Nanobody design against methylated-DNA--protein-cysteine methyltransferase

The target was methylated-DNA--protein-cysteine methyltransferase, a DNA repair protein that transfers alkyl groups from damaged guanine to one of its own cysteines. The site considered here spanned helices and loops in the middle of the chain, together with the C-terminal tail.

Target sequence: MICFRNTRIGRIGIGVENGKVTSLYFENYDYDPKKVADSSMETPLHKNAFSQLDEYLAGNRKAFDLPLAPSGTEFMENVWAALLEIPYGKTACYQEVAVSVGSPKAVRAVGLANNRNPIPIFIPCHRVIGKNGKLVGFGGGLDLKQKLLDLERENAGFGQQKQF

The starting binder was a 120-residue nanobody: DVQLVESGGGLVQPGGSLRLSCAASGDIFRIITMGWYRQAPGKQRELVATITSLGITDYADSVKGRFTISRDNAKNTVYLQMNSLRPEDTAVYYCNARVHRERFELVDYWGQGTLVTVSS

A model of the two together, with the target as the first chain:
Amino acid sequence: MICFRNTRIGRIGIGVENGKVTSLYFENYDYDPKKVADSSMETPLHKNAFSQLDEYLAGNRKAFDLPLAPSGTEFMENVWAALLEIPYGKTACYQEVAVSVGSPKAVRAVGLANNRNPIPIFIPCHRVIGKNGKLVGFGGGLDLKQKLLDLERENAGFGQQKQF
Amino acid sequence: DVQLVESGGGLVQPGGSLRLSCAASGDIFRIITMGWYRQAPGKQRELVATITSLGITDYADSVKGRFTISRDNAKNTVYLQMNSLRPEDTAVYYCNARVHRERFELVDYWGQGTLVTVSS
Repeated sequence: MICFRNTRIGRIGIGVENGKVTSLYFENYDYDPKKVADSSMETPLHKNAFSQLDEYLAGNRKAFDLPLAPSGTEFMENVWAALLEIPYGKTACYQEVAVSVGSPKAVRAVGLANNRNPIPIFIPCHRVIGKNGKLVGFGGGLDLKQKLLDLERENAGFGQQKQF
Repeated sequence: DVQLVESGGGLVQPGGSLRLSCAASGDIFRIITMGWYRQAPGKQRELVATITSLGITDYADSVKGRFTISRDNAKNTVYLQMNSLRPEDTAVYYCNARVHRERFELVDYWGQGTLVTVSS
């Protein structure tokens, strides 16, 4: 079941099934505050996931502590698991991820799997960039991807707080 | 279950070198991060170095330029090359591994430690 809230990055949907987070959606910035205000349909996990997302966007959280269950092919799930290795404020290129999952020649397939990540931000597909530093694909758009990378870089080294 | 076995500790003179190894074995889906922590008598355990399976490293400021972490993903083994050792490096060194038990569940494992003594 998917619940929506307005956040610092716009209207976000979070899907929860069987006590685990399964999806995160970037919806249009056309939002309905009544639907958000009627969030009485949210489970405790929805509330926790949105709380952690808000903390992250405020620069107050560097790691998520949420049960995740993304669904895809075995290869895609291996790629998504590898993305979780990329620390806050760091990046990896697609080739490095391909090597990490034991398929060093599968760079295009890694790119596809990264683009099909059902839980962006919580699974940090935004931390994967092109070899030359160029941004390639992100479900919330490349502008948001860059802003998330900037947020993380600015907060990675010190207790100094930056917000989205 | 996962077991971590450290080796390579010992007694060395100041300015000397040691190489620590830590091998992970057991029912492992995927090792995410391996690293070394140390605890001197009367002090809290502190991070020394970490390395991800992607090769991303991090070091404590006190060891930068002297210690090098590396890993062999095929052997599930992490190494710590410790050069220019100082008496302040004397501690029990612990291996740590963050492991996927299931594809998206992370668990930390710790070795029992190996003693490094730096004294003349």

All structures and outcomes here came from computation, and none was measured in an experiment. Residues are numbered sequentially along each chain, without an antibody numbering scheme. In each round a script made one or two replacements in the template, meaning the best design so far, and the variant was compared with that template. The first template was the starting nanobody, which the modelling could not place reliably on the target.

The first round made the replacement T33D in CDR1, and predicted binding was weaker. Aspartate put a negative charge where a small neutral side chain had been. Neither design had a dependable binding position, so no contact could account for the decline, and the template was kept.

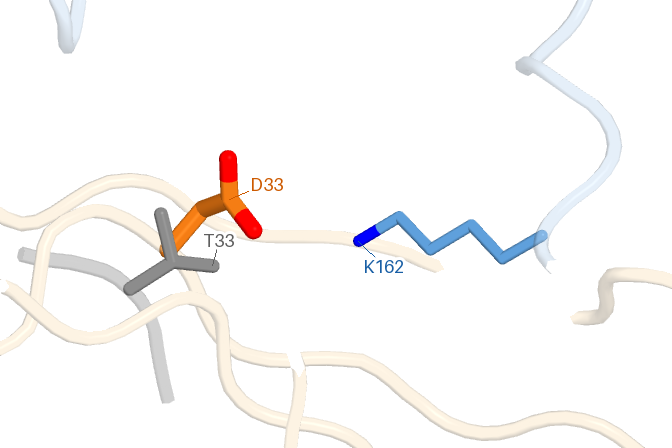
The T33D replacement near target Lys162, with the old side chain in gray, the new one in orange and target residues in blue. These views use one predicted model apiece and draw its polar contacts as dashes; the description keeps to bonds found in a majority of the models.

In round two, R103G in CDR3 left predicted binding about the same. Glycine removed a long, positively charged side chain and would have made the loop more flexible. The nanobody's placement remained uncertain, and the replacement was not adopted.

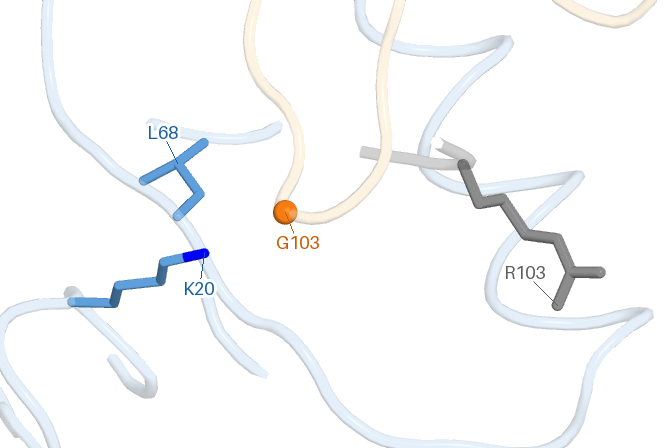
R103G with target Lys20 and Leu68, the old binder laid onto the new pose.

Round three tried F104L, also in CDR3, with little change in predicted binding. Leucine kept the position hydrophobic while giving up the aromatic ring. With no settled complex for either design, this said little about the ring's value, and the starting sequence stayed the template.

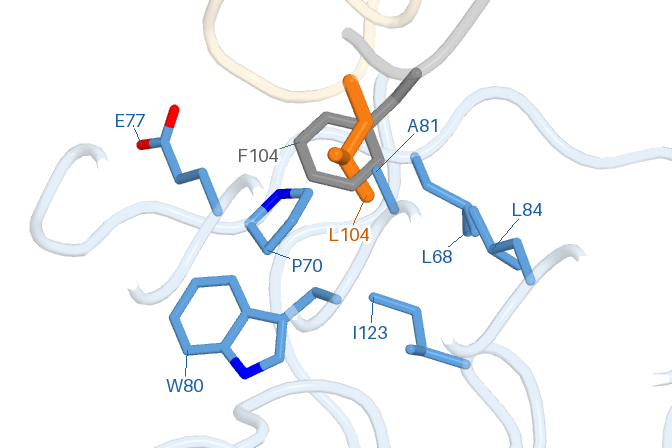
F104L with target Leu68, Pro70, Glu77, Trp80, Ala81, Leu84 and Ile123.

Round four paired I32V in CDR1 with F104I in CDR3, and predicted binding weakened. Both made a hydrophobic side chain smaller. There were no trustworthy contacts to compare and no way to divide the effect between them, and both were dropped.

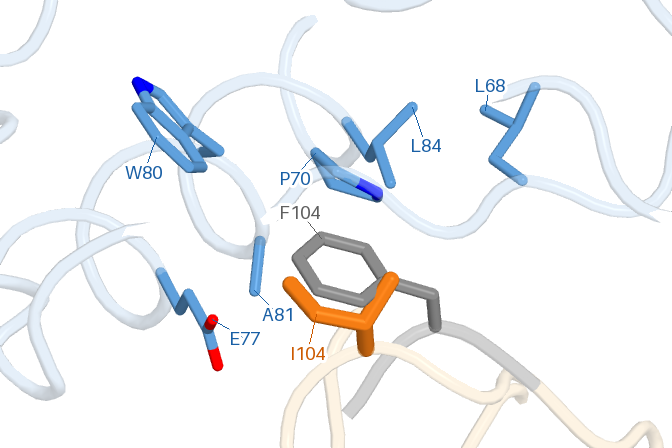
F104I with target Leu68, Pro70, Glu77, Trp80, Ala81 and Leu84.

R30L in CDR1, the replacement in round five, also gave weaker predicted binding. Leucine lacks arginine's charge and its hydrogen-bond donors, but the orientation of both designs was too uncertain to identify a lost interaction. The binder kept Arg30.

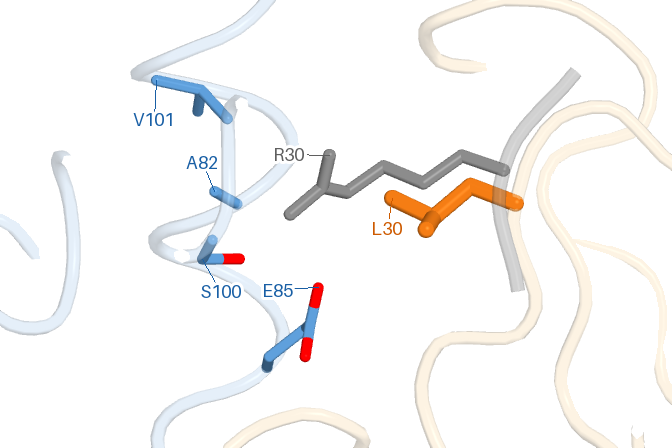
R30L with target Ala82, Glu85, Ser100 and Val101.

Round six combined T52Y in CDR2 with R103K in CDR3, and predicted binding became stronger. For the first time the nanobody took up a well-defined position. Its Tyr52 lay against target Pro87, a pairing that suits the flat face of an aromatic ring. Its Lys103 packed against target Glu77, formed a salt bridge with it and made a hydrogen bond to target Asn78. Either replacement or both could have settled the complex, since neither was tried alone. This variant became the template.

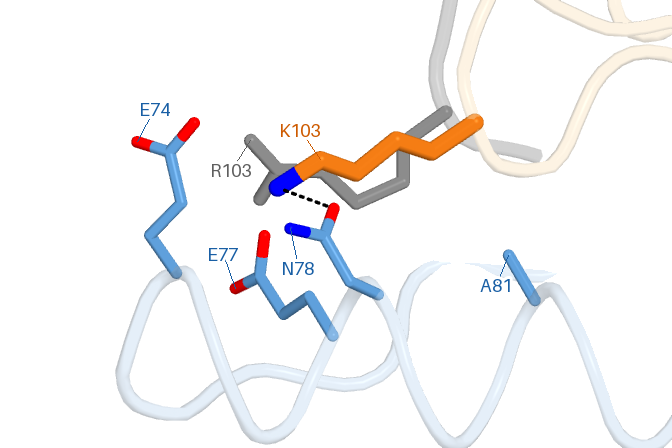
R103K with target Glu74, Glu77, Asn78 and Ala81.

In round seven, L54R in CDR2 and R98F in CDR3 together weakened predicted binding. The binder's Leu54 had grazed target Ile86, Ala92 and Ser100, while its Arg98 had sat close to the like charge of target Lys162. The variant could no longer be placed reliably. A charged arginine may have suited that partly nonpolar patch poorly, or phenylalanine may have disturbed CDR3 despite removing a possible repulsion. Neither replacement was kept.

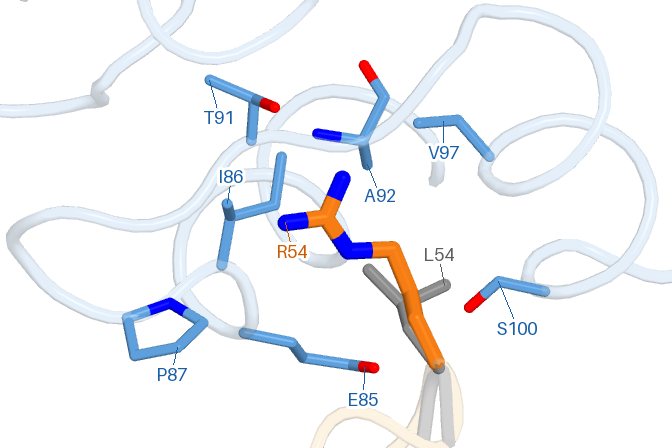
L54R with target Glu85, Ile86, Pro87, Thr91, Ala92, Val97 and Ser100, the variant laid onto the earlier design's pose.

Round eight tested K103Y, and predicted binding was far weaker. The binder's lysine had engaged target Glu77 and Asn78, whereas the tyrosine variant had no defined binding position. Tyrosine can make hydrogen bonds but cannot supply a positive charge, so the missing salt bridge was a likely cause. The template stood.

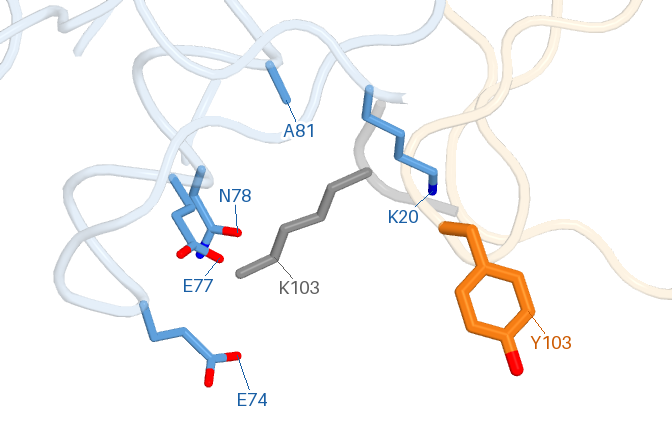
K103Y with target Lys20, Glu74, Glu77, Asn78 and Ala81, the variant laid onto the earlier design's pose.

K103S followed in round nine and likewise made predicted binding much weaker. Again the placement became uncertain. A large neutral residue and a small one had now fared alike, suggesting that this template needed a long, positive side chain facing target Glu77, so Lys103 stayed. Glycine had made little difference here earlier, but in a design with no established interface to lose.

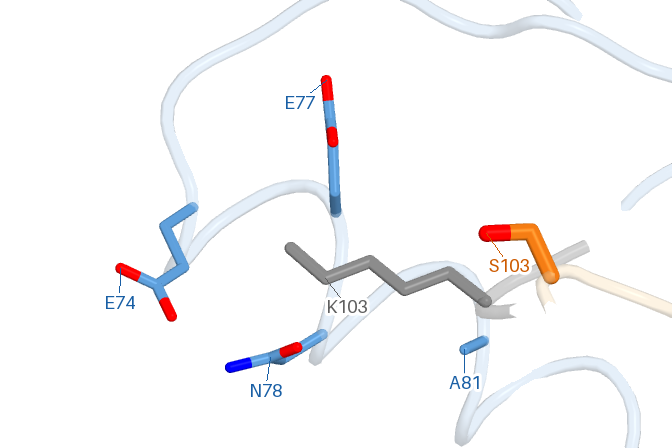
K103S with target Glu74, Glu77, Asn78 and Ala81.

Round ten returned to T33D, and on this template predicted binding was stronger. The binder's Thr33 had made no consistent contact, whereas Asp33 formed a salt bridge with Lys162 in the target's tail. Framework residue Leu47 also gained packing against target Gly159. The contrast with round one suggested that the acid helped only once the rest of the nanobody held it near its partner. Asp33 was carried forward.

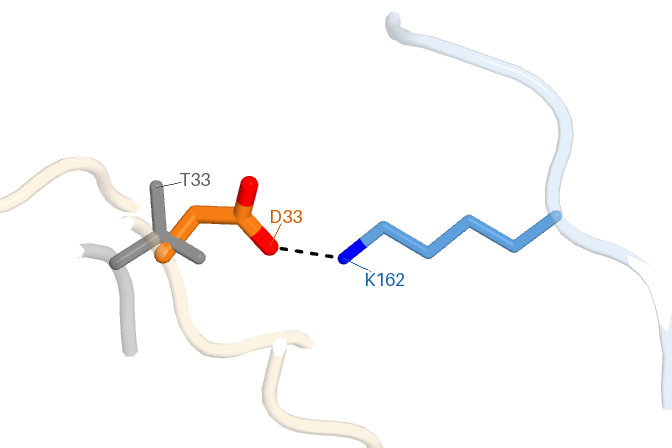
T33D with target Lys162.

Round eleven made two CDR2 replacements, L54F and Y59T, which strengthened predicted binding. The binder's Leu54 had only skimmed target Ala92 and Ser100, but Phe54 packed against Glu85, Ile86, Ala92, Glu96, Val97 and Ser100. Binder position 59 brushed target Phe158 as either tyrosine or threonine. Nearby, the binder gained packing from Thr50 to target Lys162 and from Ser53 to target Glu85, plus a hydrogen bond from Asp58 to the backbone of target Gly159. Its Asn96 and Asp108 lost their contacts with Lys162, including the Asp108 salt bridge. Fuller packing by the ring was a plausible explanation, although the two replacements were never separated. Both entered the template.

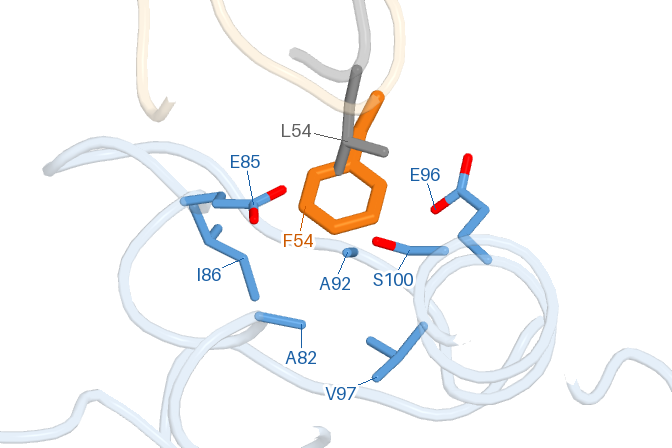
L54F with target Ala82, Glu85, Ile86, Ala92, Glu96, Val97 and Ser100.

With T50W in CDR2, round twelve gave weaker predicted binding. Tryptophan packed against target Lys162 as threonine had, and the binder's Arg98 began to pack there too. However, the binder lost the packing of Tyr37 on Lys162, the hydrogen bond from Asp58 to target Gly159 and the packing of His100 on target Ala81. The bulky ring probably crowded the tail out of its earlier seat. Thr50 was retained.

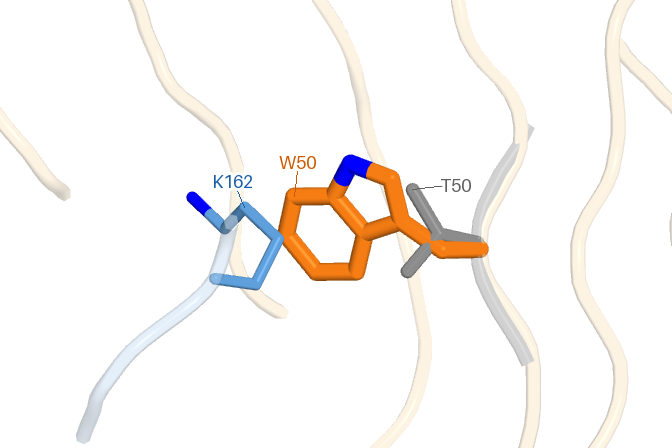
T50W with target Lys162.

Round thirteen introduced I31M in CDR1, and predicted binding was essentially unchanged. Both side chains made only glancing contact with target Glu85, so the position appeared peripheral to the interface. The template kept its isoleucine.

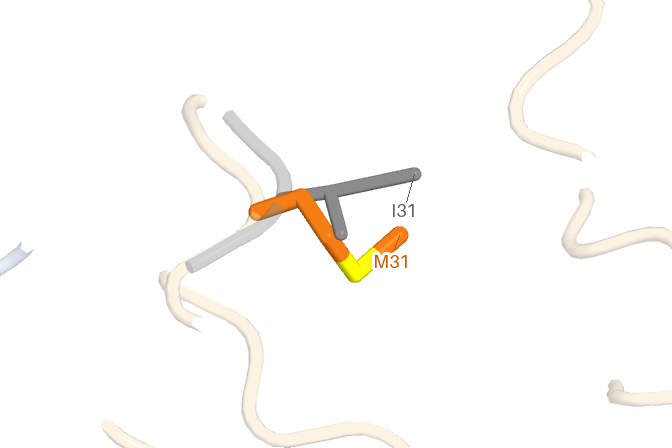
I31M, with no target residue close enough to be drawn.

In round fourteen, F104I on its own made predicted binding far weaker. The binder's Phe104 had rested against target Pro70, Glu77, Trp80, Ala81 and Leu84, a largely hydrophobic patch. With isoleucine there was no longer a reliable complex. A shorter, branched side chain presumably could not cover the same surface as the ring. Leucine had seemed harmless in round three, but that was before the nanobody had a defined position. Phe104 stayed.

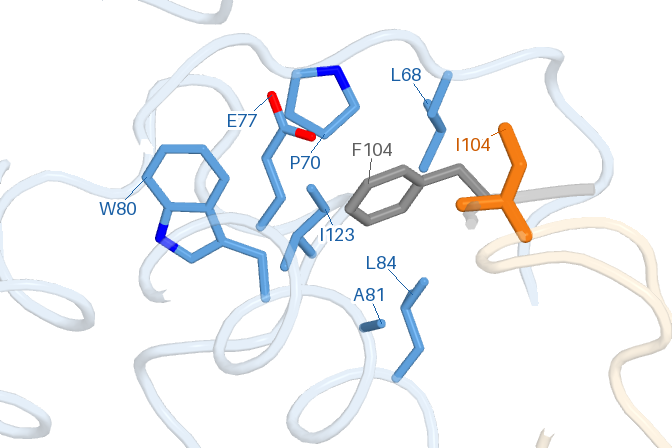
F104I with target Leu68, Pro70, Glu77, Trp80, Ala81, Leu84 and Ile123.

Predicted binding was also much weaker with R30Y in round fifteen. The binder's Arg30 had packed on target Ala82, formed a salt bridge with Glu85 and made hydrogen bonds to both the backbone and side chain of target Ser100. Tyrosine only packed on and hydrogen-bonded to Glu85. In CDR3, His100 also lost contact with target Ala81, and Phe104 with target Leu84. A single hydroxyl seemed unable to stand in for arginine's charge and multiple donors, a reading consistent with the earlier leucine result. The replacement was discarded.

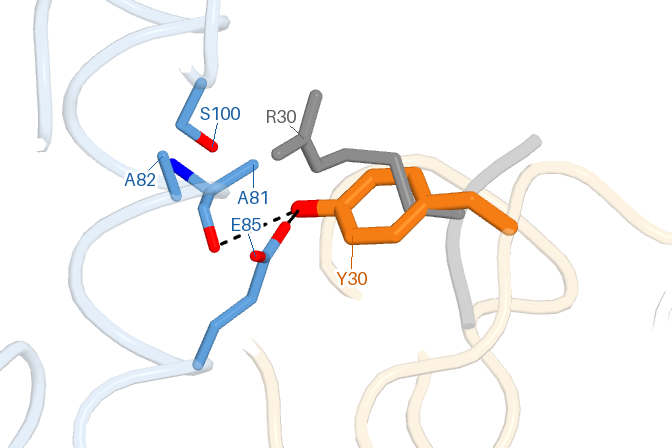
R30Y with target Ala81, Ala82, Glu85 and Ser100.

Round sixteen tried Y52M, and predicted binding came out far weaker. Methionine still packed against target Pro87. Elsewhere the binder's Asn96, Lys103 and Leu106 gained packing on target Lys162, Ala81 and Leu84, respectively. Its Thr50 and Arg98 drew away from Lys162, and Phe104 from Leu84. These mixed changes did not explain so large a drop, though a rigid ring may have braced the proline better than a flexible chain. Tyr52 remained in the template.

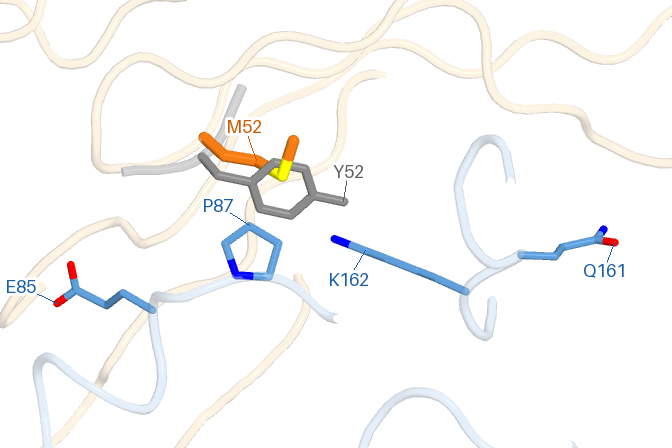
Y52M with target Glu85, Pro87, Gln161 and Lys162.

Round seventeen made H100S in CDR3, and predicted binding was far stronger. The binder's histidine had packed on target Ala81 and Leu84, while the serine made no lasting contact. Instead, the binder's Phe29 reached Ala81, its Leu106 reached Leu84, and its Asp108 regained the salt bridge to target Lys162. Packing from Thr50 to Lys162 and from Phe104 to Leu84 was lost. The smaller residue apparently made room for hydrophobic neighbors to meet the helix. The replacement was kept.

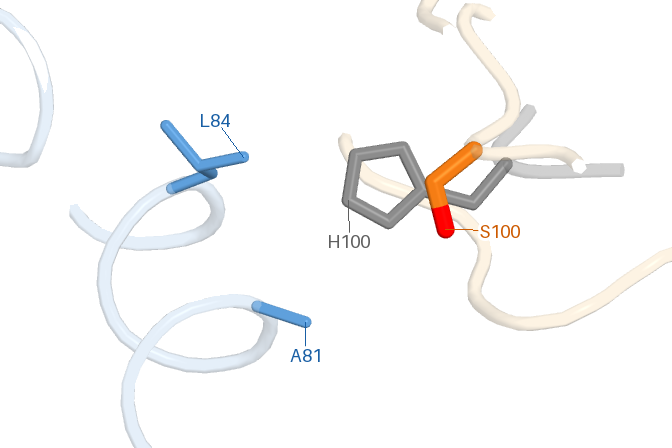
H100S with target Ala81 and Leu84.

That variant was the best design overall, carrying T33D, T52Y, L54F, Y59T, H100S and R103K. Its predicted binding was far stronger than that of the starting nanobody, and its interface was modelled with confidence.

Final sequence: DVQLVESGGGLVQPGGSLRLSCAASGDIFRIIDMGWYRQAPGKQRELVATIYSFGITDTADSVKGRFTISRDNAKNTVYLQMNSLRPEDTAVYYCNARVSREKFELVDYWGQGTLVTVSS

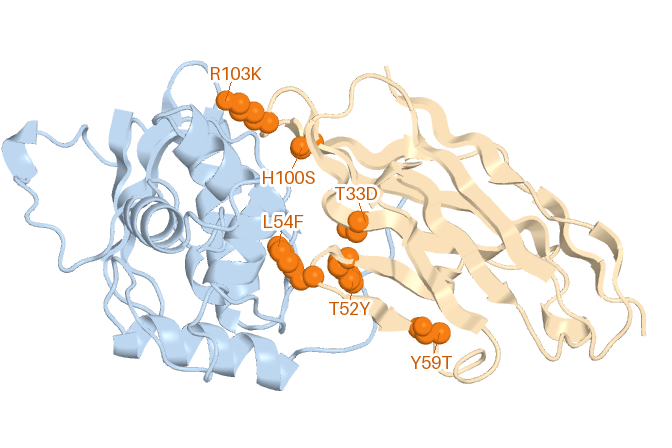
The whole final complex, with the target in pale blue, the binder in pale orange and side chains that differ from the start as orange spheres.

For this target, the predictions favored three charge pairs: binder Arg30 with target Glu85, Lys103 with target Glu77, and Asp33, joined by Asp108, with target Lys162. They also favored aromatic rings at binder positions 104, 52 and 54. Phe104 covered the patch around target Leu68, Pro70, Trp80, Ala81 and Ile123, Tyr52 met Pro87, and Phe54 lay against Ile86, Ala92 and Val97, though its benefit was seen only alongside Y59T. Small residues were preferred at binder positions 50 and 100, probably leaving room for the target's tail and helix. Framework residues Tyr37, Leu47, Ala60 and Trp110 also held the tail in the model, although they were never varied. Once the nanobody had a defined position, the predictions argued against neutral residues at its positions 30 and 103, nonaromatic ones at 52 and 104, and added bulk at 50.